User: What surface does the binder cover? The target is a phosphopantetheine-binding protein from Actinomycetes, possibly a single domain of it, and the binder is a 93-residue minibinder.

Target: MEAYPVAGVSWERFAEVLEPYMSRLTGGISRQTELEAAGLDSLSLVELVVVIETEWDVELPLDALNWDTFATAGTLFDAVTGVVARAK

Starting binder: MRRRRRERYRRLYAEFMEKAKDILKKILRYEERYGEGGRDAQILRDLMRDAGYLLHRLREALDLPDEEFERAYRDFMDALEDIEEAVDELIDQ

Predicted structure:
């Protein structure tokens, strides 16, 4: 089954985008997954921003580029979803 | 925390993010085309990691005494300068 974007972002595709950066994660990615604990650091955060912006053809606002937004996969997903929805 | 510190931090953060994203896009395109980055790409990644860490430390210093904030600011500016020099030597040749 293909993942279809809702407001331009599907959770399934979002999780696939995060997966390469979750070097410490031993299970699946969930909304509760703490990204830094799962292996995201300052450089991979920048890389992830670039990948997200390329994947969904958006620019994340400066206000969103912080560790509060990147606290969990859920907080990041909600931020990305909101940005993509407004861009459309 | 002073309003000027917060504004200085925000400006530096935006500048770093734009520069890092541009550099990373170039590295990623090279790695996609040729299979992996060279030694130069790794040098740039390491320098950007160091600068990103120092920028995070600068954010933490927003609420610290002036001495601590100015030290964090100087460390980050030095790291940013190192990135610019490396880009000039490794990418723009």

Reply: It covers a largely nonpolar patch formed by target L43, V46, V50, L62 and L65, bordered by the acidic E47 and E53. The binder's first helix lays Y13, A14, M17, L24 and L28 across the patch, while its K21 and R45 pair with target E53 and E47, respectively. All structures and binding effects here are computed, not measured. Each variant carries swaps in the binder and is compared with the reference, the best design so far.

User: Can F16Y, K25P, R49K and Y53A together be regarded as beneficial for engaging the target?

Reply: No, they are predicted to be detrimental, and no reliable binding mode emerges. In the reference, binder K25 rests against target V50 and binder R49 against target L43, while the two aromatics only graze the surface. Proline may disrupt the first helix, though it is not tested alone.

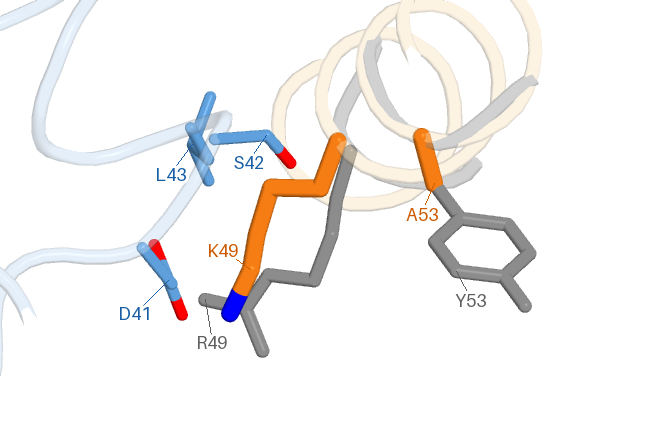
R49K and Y53A near target D41, S42 and L43, with the variant laid onto the earlier pose; old side chains are gray, new ones orange and target residues blue. Each close-up shows one of several predicted models, with close polar atoms joined by dashes; some don't hold up in repeat predictions, and the text doesn't count them.

User: Rate K21R with R59M: helps, hurts, or neutral?

Reply: Neutral in the prediction, so the reference stays. Arginine at binder position 21 keeps the salt bridge to target E53 but gives up lysine's contact with V50. Neither residue at binder position 59 engages the target steadily.

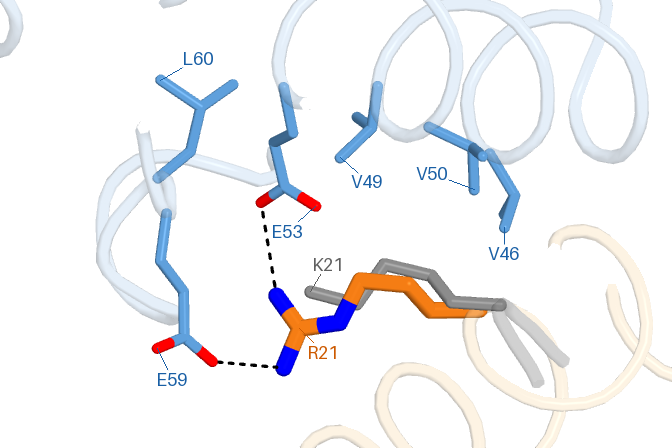
K21R beside target V50, E53 and E59.

User: Suppose someone swaps in A20F, L24E, L28Y and R49K. Is that an upgrade?

Reply: No, a predicted downgrade, with the binder's placement uncertain. Binder L24 normally nestles among target L43, V46 and E47. Glutamate there would put a negative charge against nonpolar groups and another acid, a plausible cost. The larger rings at binder positions 20 and 28 could also crowd target V46 and V50.

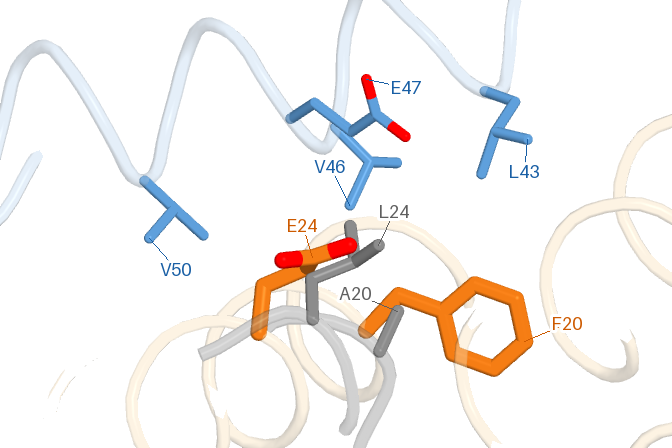
L24E and A20F near target L43, V46, E47 and V50.

User: How do M17Q and L28F alter the interaction?

Reply: The modelled interaction is diminished, and no dependable complex forms. Binder M17 lies against target V46 and L65, which probably suit a polar amide less well. Phenylalanine might also fit poorly where binder L28 meets target V50.

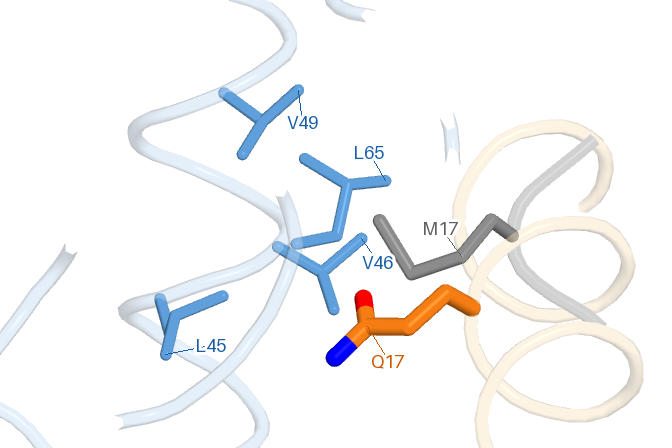
M17Q among target L45, V46, V49 and L65.

User: Are A14Y, M17A, R49T and G52Q beneficial?

Reply: No, detrimental by prediction, and the docking is unresolved. Alanine would remove most of binder M17's nonpolar surface, and threonine would shorten binder R49's reach toward target L43. Meanwhile, tyrosine and glutamine add bulk where small residues face target L62 and S42. Any of these could contribute.

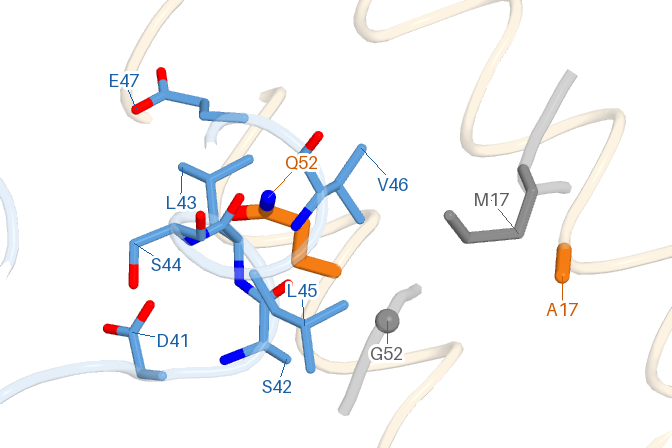
M17A and G52Q near target S42, L43 and V46, with the variant laid onto the earlier pose.

User: Does M17F with G52A help, hurt, or neither?

Reply: Neither, as computed, and the reference stands. Binder F17 keeps methionine's contacts with target V46 and L65 and also reaches L45 and V49. Binder A52 skims target S42, as glycine does. The ring is accommodated, but its extra contacts bring no clear gain in this pair.

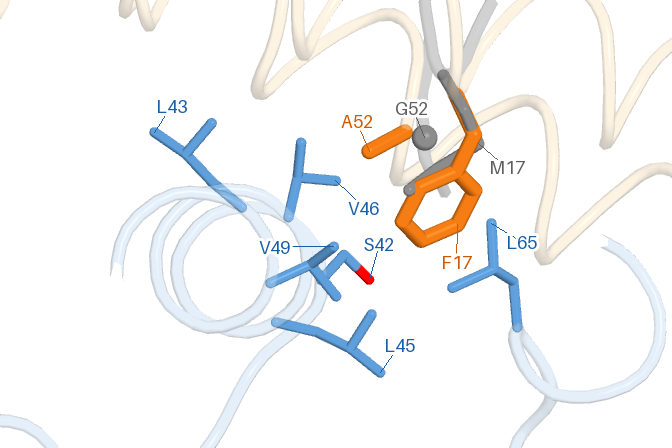
M17F and G52A with target S42, L45, V46, V49 and L65.

User: Would K25R plus H56D be an upgrade?

Reply: Yes, a large predicted upgrade, and this variant becomes the reference. Binder R25 stays against target V50 and adds a salt bridge to E53. Binder H56 only brushes target W67, whereas D56 hydrogen-bonds to both the side chain and backbone of target S42, despite the like charge of D41 nearby.

Elsewhere, binder Y9 and Y13 engage target W67 and binder R10 pairs with target D68, while Y13 loses its hydrogen bond to the target's L65 backbone. The two swaps share the credit.

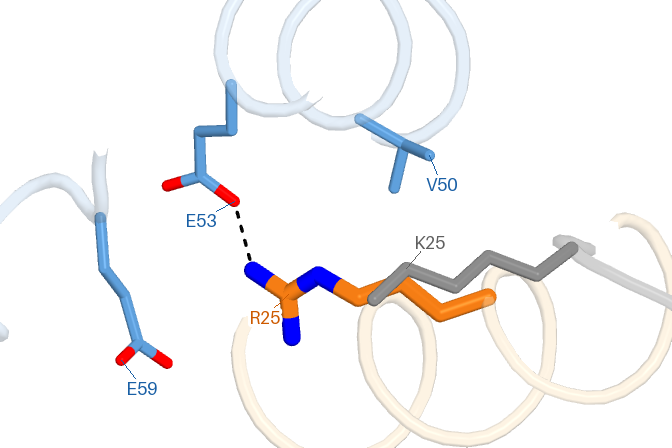
K25R beside target V50, E53 and E59.

User: State how A14V and D56Q change the interaction.

Reply: It is predicted to be greatly diminished. Valine still touches target L62, as alanine does, but binder Q56 loses the hydrogen bonds to target S42. The links from binder Y9 and R10 to target W67 and D68 also vanish. Losing the short carboxylate seems the likelier cause, though valine's bulk may contribute.

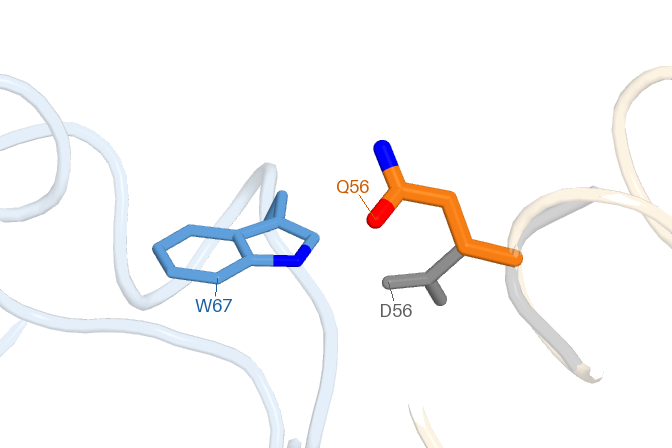
D56Q near target W67, with the old binder laid onto the new pose.

User: Can R25Q with D56Q be considered beneficial?

Reply: No, the pair is computed to be strongly detrimental, leaving no trustworthy pose. Glutamine cannot reproduce binder R25's salt bridge to target E53, and the aspartate that holds target S42 is gone too. Removing both polar anchors plausibly explains the size of the drop.

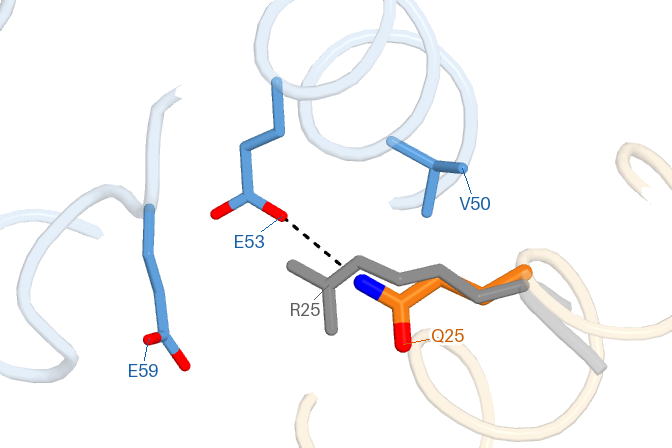
R25Q beside target V50, E53 and E59.

User: How would you rate A14D, A20Y, D56R and R59D?

Reply: They hurt badly in the prediction, and the binder finds no settled position. A charge and a large ring replace alanines that touch target L62 and V46. Arginine replaces the hydrogen-bond acceptor facing target S42. Binder R59, which in the reference touches target W67 and pairs with E36, has its charge reversed. The causes cannot be separated.

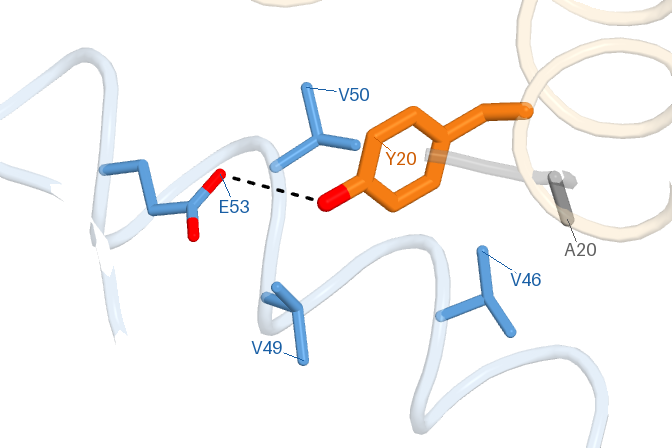
A20Y near target V46, V49, V50 and E53.

User: Suppose R10M, R25I, D56E and R59K go in. Is that an upgrade?

Reply: No, a large modelled downgrade. Binder M10 and K59 lose steady contact, including the salt bridges to target D68 and E36. Binder I25 still touches target V50 but cannot pair with E53. Binder E56 bonds to the side chain of target S42 but not its backbone, suggesting that aspartate's length matters as well as its charge.

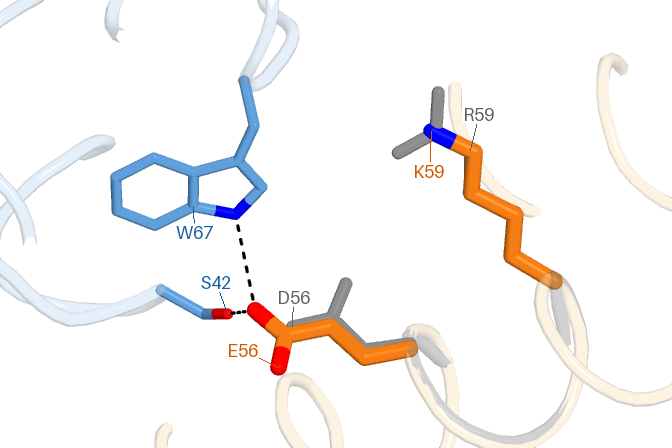
D56E and R59K near target S42 and W67, with the old binder laid onto the new pose.

User: What do R5Q and Y9A do to the interaction?

Reply: The predicted interaction is enhanced, making this the new reference. Binder position 5 has no steady contact before or after, and alanine gives up Y9's hydrogen bond to target W67. Elsewhere, binder K21 pairs with target E59, and binder M48 and L55 meet target L43 and S42, while binder Y13 sheds some contacts. The binder may settle differently, but the contacts don't clearly explain the gain.

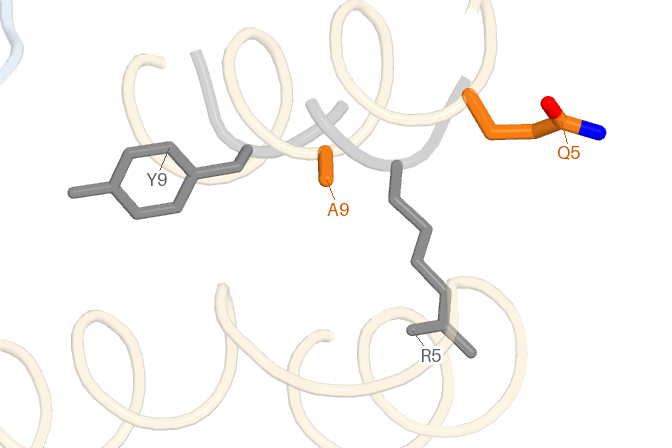
Y9A and R5Q, with the old binder laid onto the new pose and no target residue close enough to draw.

User: Are R10Q, E18Q, G52A and I83L beneficial?

Reply: No, they are predicted to be inconsequential and are not kept. Binder Q18 retains contact with target L62 and L65 while removing a negative charge near E59, and binder A52 sits more firmly against target L43. Binder position 10 remains marginal and position 83 makes no steady contact. These local changes yield no net benefit.

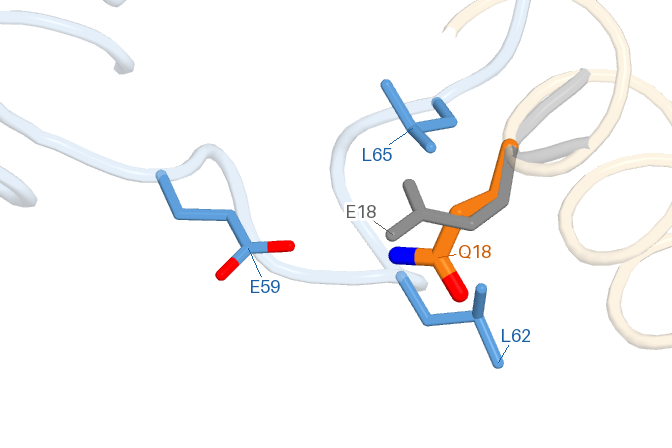
E18Q beside target E59, L62 and L65.

User: Rate Y13D with R25F.

Reply: The pair is expected to hurt greatly, and no credible binding mode remains. Binder Y13 lies against target W67 and hydrogen-bonds to it, and aspartate lacks that broad aromatic face. Phenylalanine at binder position 25 might still cover target V50, but it cannot form the salt bridge to E53.

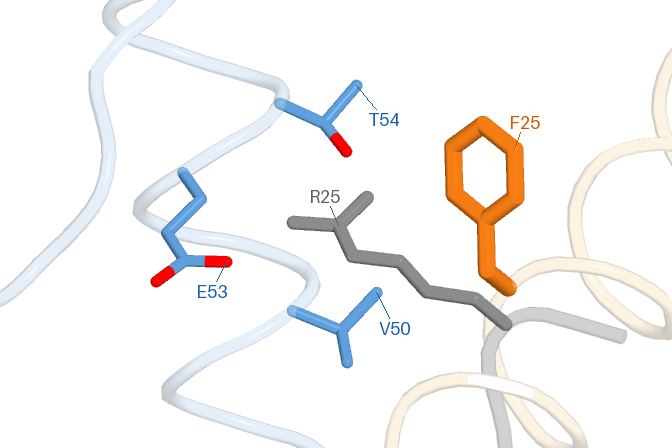
R25F near target V50, E53 and T54.

User: Would swapping in R10K, M17F, E18Q and L62A be an upgrade?

Reply: Yes, a predicted upgrade, and it becomes the reference. Binder K10 touches target N66 and W67 and pairs with D68, which arginine only grazes in the preceding design. Binder F17 extends methionine's contacts with target L45 and L65 to V46, V49 and F70. Binder Q18 removes the like charge near target E59, and binder A62 meets target W67, where leucine makes no steady contact.

M17F and E18Q each appear in an earlier neutral variant, so the gain may depend on the combination or the changed background.

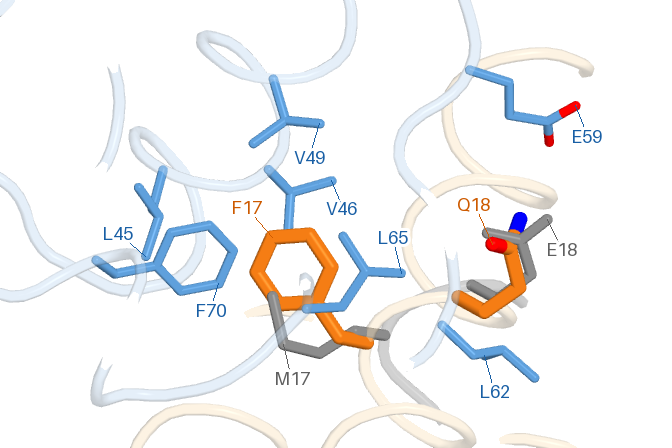
M17F and E18Q with target L45, V46, V49, E59, L62, L65 and F70.

User: How do F17M and R59V alter the interaction?

Reply: The computed interaction is diminished, so the reference stays. Methionine keeps most of the ring's contacts but misses target V49. Binder V59 still touches target W67, while the salt bridge from binder K10 to target D68 disappears. Phenylalanine may fill the hollow better in this background, but R59V could equally be responsible.

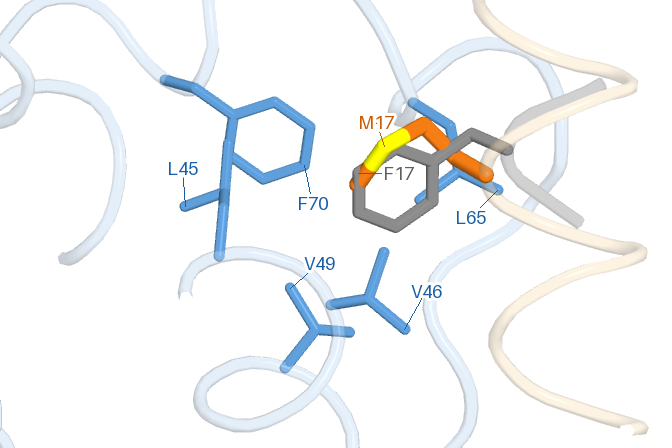
F17M among target L45, V46, V49, L65 and F70.

User: Which design is best overall, and what does this target want?

Reply: The best carries R5Q, Y9A, R10K, M17F, E18Q, K25R, H56D and L62A. It is predicted to bind far better than the start, with a confidently modelled interface.

Final binder: MRRRQRERAKRLYAEFFQKAKDILRKILRYEERYGEGGRDAQILRDLMRDAGYLLDRLREAADLPDEEFERAYRDFMDALEDIEEAVDELIDQ

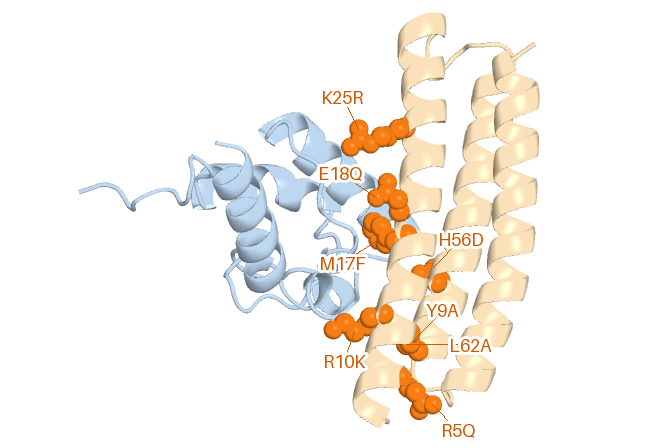
The whole final complex, with the target pale blue, the binder pale orange and side chains that differ from the start as orange spheres.

The predictions favor a nonpolar center with polar anchors around it. On the binder, that means a large hydrophobic residue at 17, here phenylalanine, among target L45, V46, V49, L65 and F70. Binder L24 covers target V46 and V50, a small A14 fits against target L62 and L65, and an aromatic Y13 lies against target W67.

At the rim, they favor positive binder residues facing the target's acids: K21 and R25 for E53, R45 for E47, and K10 for D68. Aspartate at binder position 56 suits target S42, and every variant replacing it is predicted to be far worse, though each includes other swaps.

The changes to avoid, judging from combined swaps, are proline in the first helix, acids at binder positions 13, 14 or 24, a small or polar residue at 17, bulky rings at 14, 20 or 28, and loss of the positive charge at 25.